Biochemist: Which surface does this minibinder cover on its target, fungal mitochondrial monothiol glutaredoxin-5?

The target sequence is: MFSRRAIPQAFRAVTRATPVRAAAPSTRFLTPFQIRCLSDEVRSAIDRAVASSPVVLFMKGTPETPQCGFSRASIQILGMQGVDPDKFTAFNVLEDQELRAGIKEYSEWPTIPQLYVDKEFIGGCDILMTMHQDGSLAKMLEEKGVVVPAEAEQK

The 65-residue starting binder is: SEEKERLFRRMIRYFEVRANQIEREIERARGDEARREYLEQQLENLERQMDEDVEEFFRLFEAQQ

Here is the predicted structure of the unmutated complex.
């Protein structure tokens, strides 16, 4: 039977159906070839993940079942801001240790969650809370056109 | 306040769109009972999260009043 030690081509989103698949992690140590391919392929997979939607969140757990308080707070903030779920993708870093380690290296930010908008790293939970409180998050999301359309009720 | 009402409607709309996405996946999973059960659990989790976020929304509004 063939044994497939998958090198990640893409990471599995938890908010949208996607053909992408994250590899099961087996990264305790690597040969020189595995290190090189893993680095290149992990970086490419993260590039594709941050480009998969206008708003991308790397979190612990899923939006419906967050697995840490910071991830829960971040998804709560995005929901309160009315981020359009059709323009939002989340990745659960607990499903893939290579993603969890790689996204920290990719952003040069040591913690999860991490929010990306238009492929730009915006920040983690504490930055989102600050931007939420001072209104700059709402302004940015509205300028990017990524909030749900407000269907005005006639009054 | 009108801005508060707009933000509240956006939050509720967010949950409506998420729920519709999950419900469509439940329909697409006809014949896959394990996946349907998983998706129904996610819908229940979403509803619980909405209740919590609605309560938090009003708590934050009252703290700012």
């Amino acid at each position: 039977m063939f044994s497939r030690r998958a090198i990640p081509q893409a990471f599995r989103a938890v908010t949208r159906a996607t053909p992408v698949r994250a590899a099961a992690p087996s990264t305790r140590f690597l040969t020189p070839f595995q290190i090189r391919c893993l680095s290149d392929e992990v970086r490419s997979a993260i590039d594709r993940a941050v480009a998969s939607s206008p708003v991308v969140l790397f979190m612990k757990g899923t939006p419906e079942t967050p697995q840490c308080g910071f991830s829960r707070a971040s998804i709560q903030i995005l929901g309160m801001q009315g981020v359009d779920p059709d323009k939002f993708t989340a990745f659960n870093v607990l499903e893939d240790q290579e993603l969890r380690a790689g996204i920290k290296e990719y952003s040069e930010w040591p913690t999860i969650p991490q929010l990306y908008v238009d492929k730009e790293f915006i920040g983690g939970c504490d930055i989102l809370m600050t931007m939420h409180q001072d209104g700059s998050l709402a302004k940015m999301l509205e300028e990017k056109g990524v909030v749900v359309p407000a269907e005005a009720e006639q009054k | 306040s009108e801005e508060k009402e707009r933000l509240f409607r956006r939050m509720i709309r967010y949950f409506e769109v998420r729920a519709n996405q999950i419900e469509r996946e439940i329909e697409r999973a006809r014949g896959d009972e394990a996946r349907r059960e998983y998706l129904e659990q996610q819908l229940e989790n979403l509803e619980r999260q909405m209740d919590e976020d609605v309560e938090e929304f009003f708590r934050l509004f009252e703290a700012q009043q």

Structural biologist: Its two helices cover a helical stretch of the target bearing Gln76, Gly79 and Met80, and the loops around Glu64 and Pro85, reaching across to Glu142 and Val148. All the structures and binding outcomes we discuss are computed rather than measured.

Biochemist: In the binder, Gln21 rests on target Pro85 and hydrogen-bonds to Asp86, while Asp53 forms a salt bridge with target Arg72 and a hydrogen bond with Gln76. How would you describe the impact of Gln21→His/Asp53→Asn on binding?

Structural biologist: Strongly positive, by prediction, so this candidate becomes the current lead. His21 keeps the bond to Asp86. Asn53 gives up the salt bridge but bonds to both the side chain and backbone of target Gln76, and meets Met80. A neutral amide, able to donate hydrogen bonds, may suit that helix better, though either mutation could contribute.

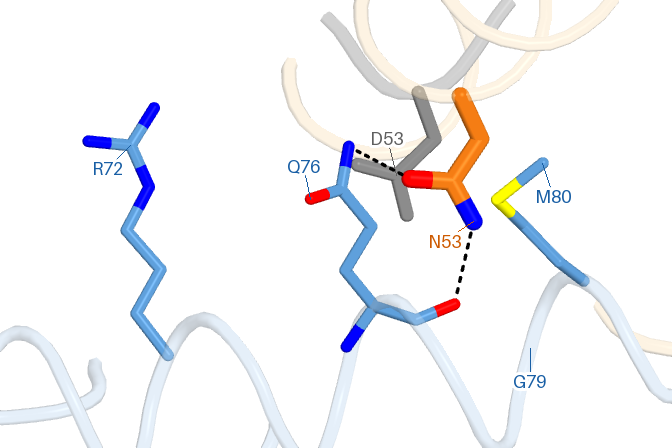
Asp53→Asn near target Arg72, Gln76 and Met80, with the old side chain gray, the new one orange and target residues blue. Only one of the repeated predictions is pictured each time, with dashes for its possible hydrogen bonds; only those that persist from model to model count as bonds in the text.

Biochemist: Binder Tyr14 lies over target Gly79, Gly82, Val83 and Pro85, and Asn53 holds target Gln76. True or false: relative to the current lead, Tyr14→Trp/Asn53→Tyr would favor binding.

Structural biologist: False; it is predicted to disfavor binding heavily, and no reliable pose emerges. Either larger side chain might crowd the target helix.

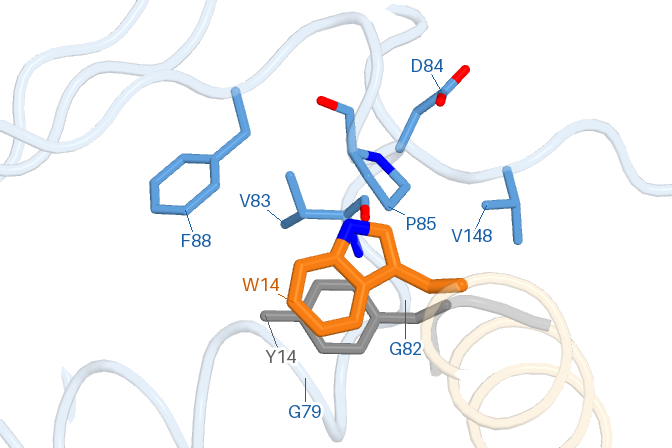
Tyr14→Trp, overlaid on the earlier pose, beside target Gly79, Gly82 and Pro85.

Biochemist: Binder Arg10 pairs with target Glu142 and lies against Gly82, Val147 and Val148; binder Glu25 has no steady partner. True or false: with Arg10→Phe/Glu25→Val, the binder no longer binds as well as the current lead.

Structural biologist: True, it is expected to bind far less well, and its placement is uncertain. Phenylalanine cannot form the salt bridge, and valine is a poor helix former, so both may cost something.

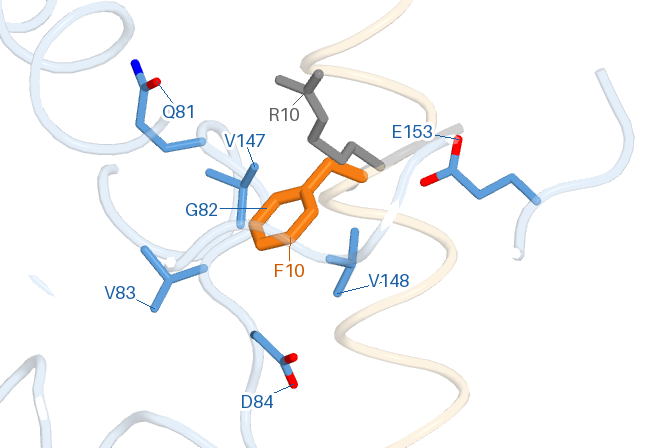
Arg10→Phe, overlaid on the earlier pose, near target Gly82, Val147 and Val148.

Biochemist: Arg10→Gln/Leu46→Val replaces that same partner of target Glu142, plus a leucine with no steady contact. Is it neutral as far as binding goes?

Structural biologist: No, it's predicted to be detrimental. Gln10 touches target Val147, Val148 and Ala150, and Val46 reaches target Glu64. The missing charge at position 10 is a plausible cause, even though binder Arg6 now pairs with Glu142.

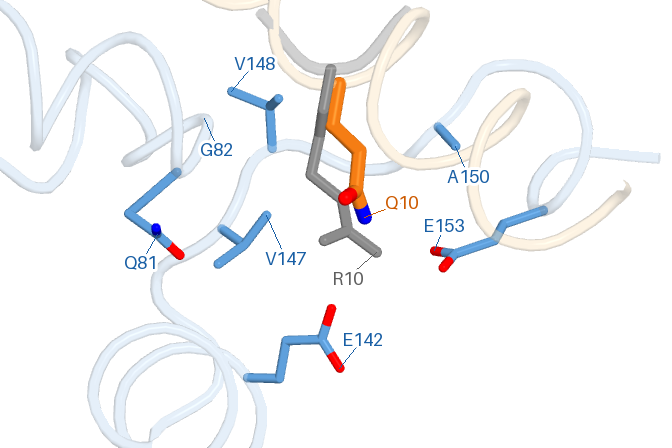
Arg10→Gln among target Glu142, Val147, Val148 and Ala150.

Biochemist: Binder Met11 sits against target Met80, while binder Arg28 has no regular partner. With Met11→Glu/Arg28→Val, would you call the result a stronger or weaker binder?

Structural biologist: Much weaker in the prediction, with no trustworthy pose. I suspect the cost of putting a carboxylate against hydrophobic Met80, although Val28 could also weaken the helix.

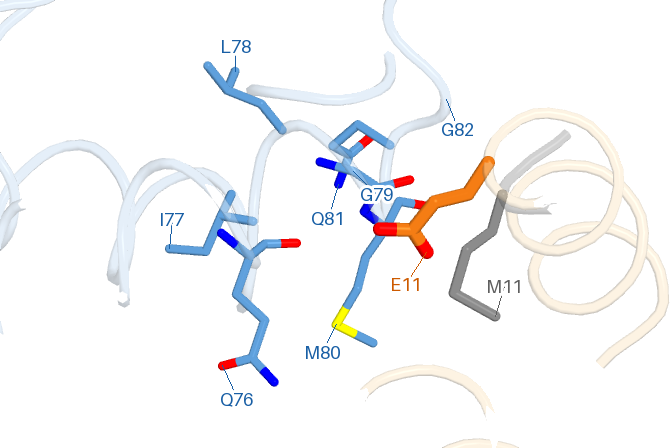
Met11→Glu, overlaid on the earlier pose, facing target Gly79 and Met80.

Biochemist: Binder Val17 touches target Pro85, and binder Glu56 leans on target Met80. What impact would Val17→Lys/Glu56→Pro have?

Structural biologist: A very negative one, the predictions say. The binder shifts, with Lys17 forming salt bridges to target Asp84 and Asp86 and Pro56 still touching Met80. Proline may distort the second helix, but I cannot clear the lysine.

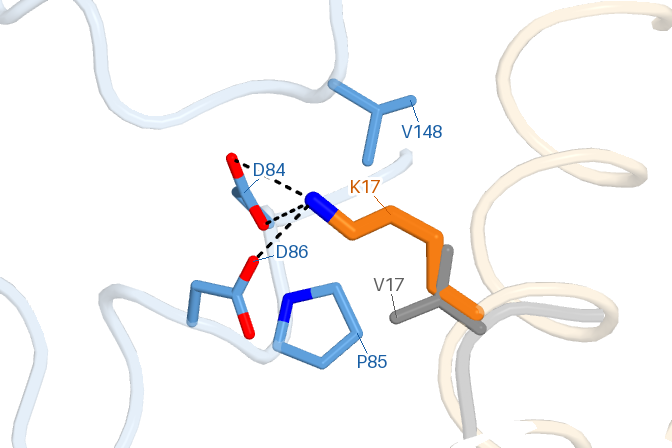
Val17→Lys beside target Asp84, Pro85 and Asp86.

Biochemist: Binder Leu60 only grazes target Met80. True or false: Leu60→Gln would favor binding.

Structural biologist: True, as modelled, and this becomes the current lead. Gln60 lies against Met80 and hydrogen-bonds to target His132. The pose adjusts, with binder Arg6 pairing with target Glu142 and binder Asn53 losing its bond to the target Gln76 side chain. Glutamine probably suits this edge because it offers both a carbon stem for packing and a polar tip.

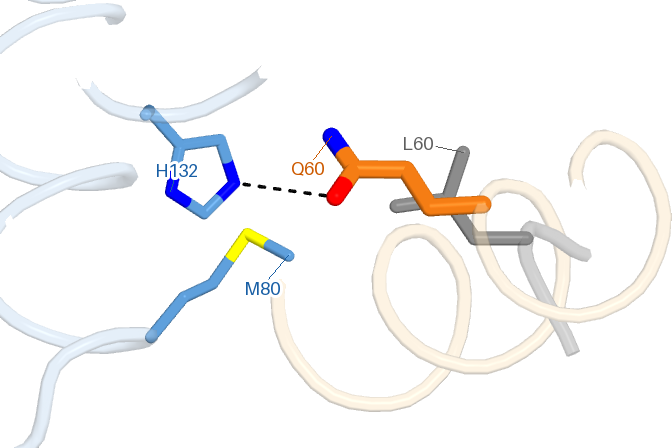
Leu60→Gln with target Met80 and His132.

Biochemist: Binder Leu46 still has no consistent contact. Is Leu46→Val alone a neutral change?

Structural biologist: Yes, about neutral by prediction, so the current lead keeps leucine. Val46 just brushes target Glu64 in a shifted pose. That points toward Arg10→Gln as the trouble in the earlier pair, although the background differs.

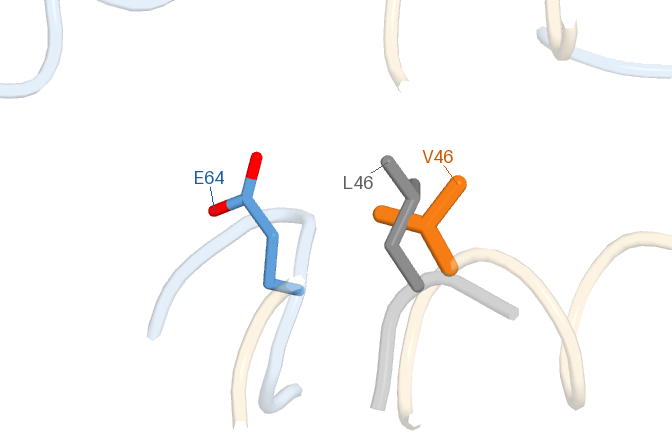
Leu46→Val near target Glu64.

Biochemist: Binder Val17 rests on target Pro85, and binder Ile22 on target Glu64. True or false: with Val17→Lys/Ile22→Asp, binding falls short of the current lead.

Structural biologist: True, predicted binding falls far short. Lys17 again pairs with target Asp84 and Asp86, but Asp22 sits close to negatively charged Glu64. The binder moves, and its His21 loses the bond to Asp86. Repulsion is a likely contributor, and Lys17 may also compete with His21.

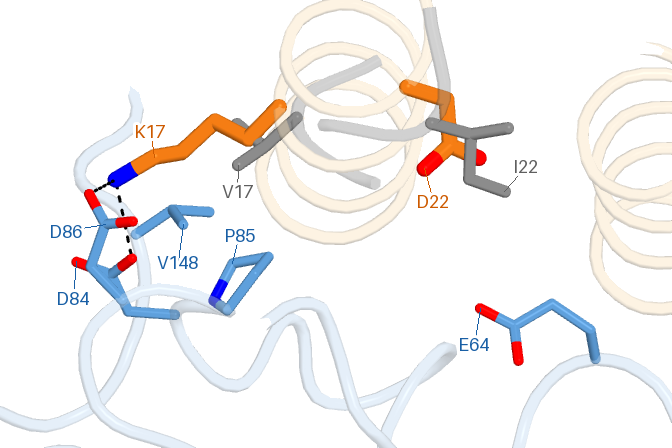
Val17→Lys/Ile22→Asp with target Glu64, Asp84, Pro85 and Asp86.

Biochemist: Binder Met11 contacts target Met80, and binder Glu25 now touches target Ala17. Would Met11→Val/Glu25→Asp give a stronger or weaker binder?

Structural biologist: A far weaker one, as computed. Val11 still reaches Met80, but Asp25 has no steady contact, and binder Arg10 loses its packing against target Glu142 as the pose shifts. Both substitutions tried at position 11 fit a need for a long hydrophobic side chain, though neither comes alone.

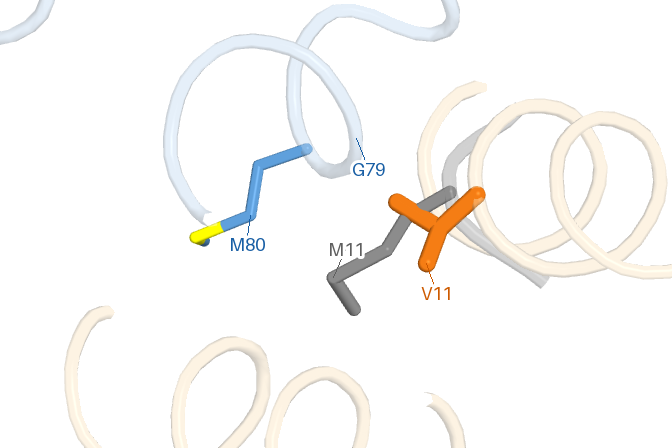
Met11→Val beside target Gly79 and Met80.

Biochemist: Binder Arg13 lies along target Val148 and forms a salt bridge with Glu153. How would you describe the effect of Arg13→Tyr?

Structural biologist: Negative, going by the prediction. Tyr13 keeps the Val148 contact in a shifted pose but loses the salt bridge, suggesting that packing alone does not replace what arginine offers.

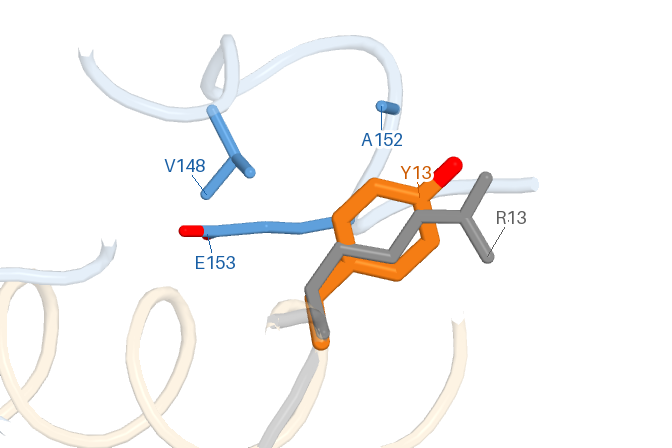
Arg13→Tyr near target Val148, Ala152 and Glu153.

Biochemist: Binder His21 contacts target Pro85 and Asp86, Glu25 meets target Ala17, and Asn53 bonds to the backbone of target Gln76. True or false: His21→Arg/Glu25→Leu/Asn53→Tyr would favor binding.

Structural biologist: False; it is expected to disfavor binding greatly. There is no dependable pose to read contacts from. Tyr53 recurs from an earlier candidate that fared poorly, which makes it a suspect.

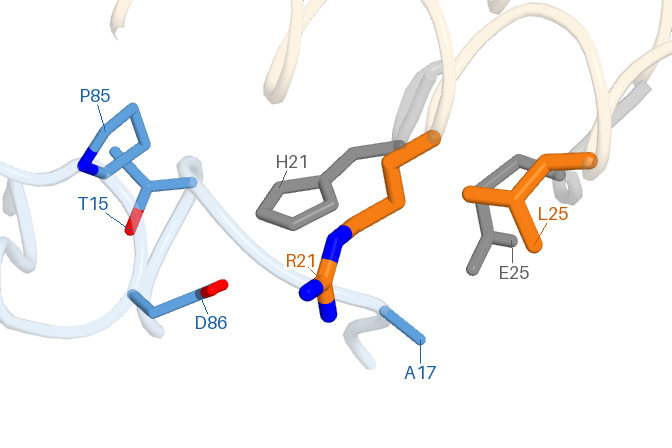
His21→Arg/Glu25→Leu, overlaid on the earlier pose, near target Thr15, Ala17, Pro85 and Asp86.

Biochemist: His21→Gln/Gln41→Arg/Asn53→Tyr changes those same partners of target Asp86 and Gln76, plus a glutamine with no lasting contact. True or false: this candidate no longer binds as well as the current lead.

Structural biologist: True, it is predicted to bind much less well, again without a convincing placement. Gln21 is compatible with the starting pose, whereas every Tyr53 candidate lacks a clear one. The ring may be too bulky beside Gln76, though it always comes with other mutations.

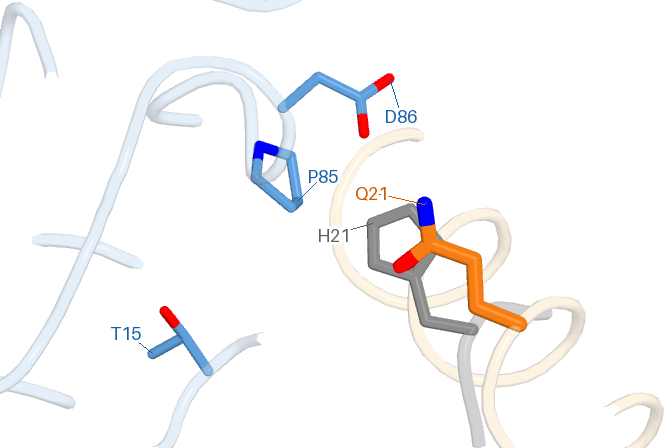
His21→Gln, overlaid on the earlier pose, near target Thr15, Pro85 and Asp86.

Biochemist: Binder Arg6 pairs with target Glu142 and touches Ala150, while binder Ala19 and Tyr38 make no steady contact. Is Arg6→Ile/Ala19→Arg/Tyr38→Phe neutral for binding?

Structural biologist: No, it's computed to be beneficial, and all three mutations join the current lead. The pose shifts, Ile6 only skims Ala150, and neither Arg19 nor Phe38 steadily engages the target. The contacts don't explain this gain.

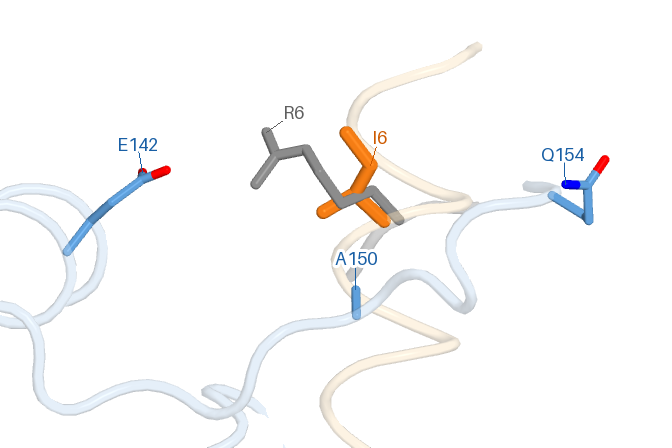
Arg6→Ile near target Glu142, Ala150 and Gln154.

Biochemist: Binder Glu56 lies against target Met80. Would Glu56→Ala make a stronger or weaker binder?

Structural biologist: Weaker, by prediction. Ala56 still touches Met80, so the reason isn't obvious. Alanine suits helices, but glutamate's longer side chain may cover the methionine better.

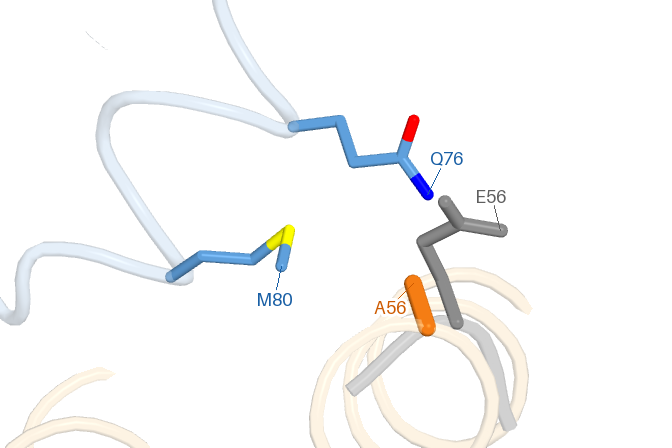
Glu56→Ala beside target Gln76 and Met80.

Biochemist: Binder Tyr14 covers target Gly79, Gly82 and Pro85, and binder Arg28 has no stable partner. What is the impact of Tyr14→Leu/Arg28→Lys?

Structural biologist: Sharply negative, as modelled. The binder adopts a different pose, where neither new residue holds a target contact. Glycines leave the backbone exposed, and a flat ring probably covers it in a way leucine cannot, though the two mutations aren't separated.

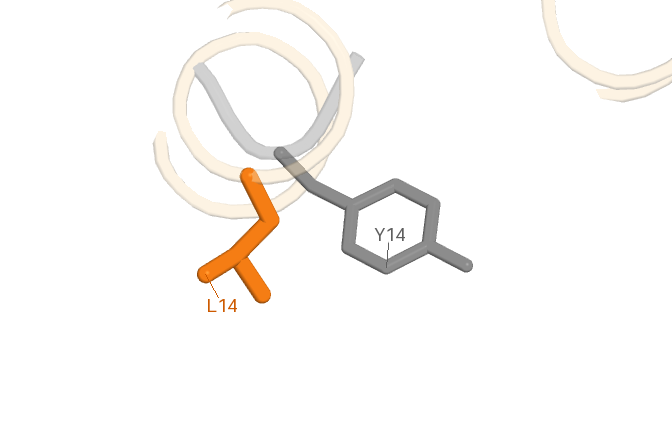
Tyr14→Leu, with the earlier binder superimposed on this candidate's pose.

Biochemist: Which design comes out best overall?

Structural biologist: The one carrying Arg6→Ile/Ala19→Arg/Gln21→His/Tyr38→Phe/Asp53→Asn/Leu60→Gln. It is predicted to bind far better than the start, with a confidently modelled interface.

Its sequence is: SEEKEILFRRMIRYFEVRRNHIEREIERARGDEARREFLEQQLENLERQMDENVEEFFRQFEAQQ

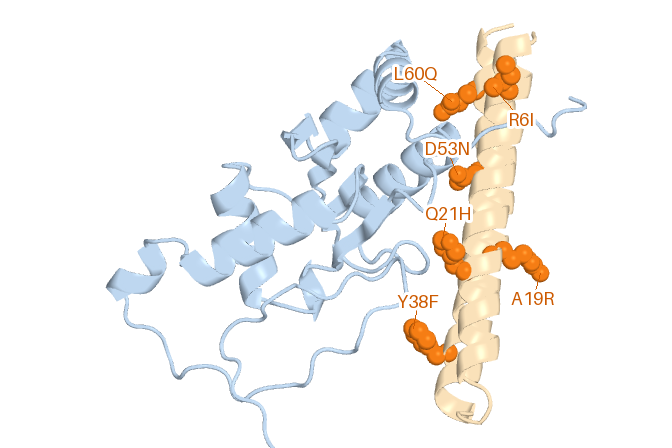
The final complex, with the target pale blue, the binder pale orange and side chains that differ from the start as orange spheres.

Biochemist: So what does this target want from a binder?

Structural biologist: On the binder's first helix, the predictions favor arginines at 10 and 13, both lying on target Val148, with Arg10 also pairing with target Glu142. They favor methionine at 11 against target Met80, and tyrosine at 14 over target Gly79 and Gly82. Binder Val17 and His21 cover target Pro85, with the histidine bonding to Asp86. Binder Arg18, Asn45 and Gln49 hold the target's Glu64 loop, though no candidate varies them.

On the second helix, they favor a small amide at 53 for the backbone of target Gln76, glutamate at 56 against target Met80, and glutamine at 60 reaching target His132.

They disfavor tyrosine at binder position 13 and alanine at 56. Less certainly, because those mutations come in combinations, they argue against losing the charge at 10, shortening or charging 11, replacing Tyr14, or placing lysine at 17, an acid at 22, a bulky ring at 53 or proline at 56. Extra salt bridges alone are no guarantee of better predicted binding.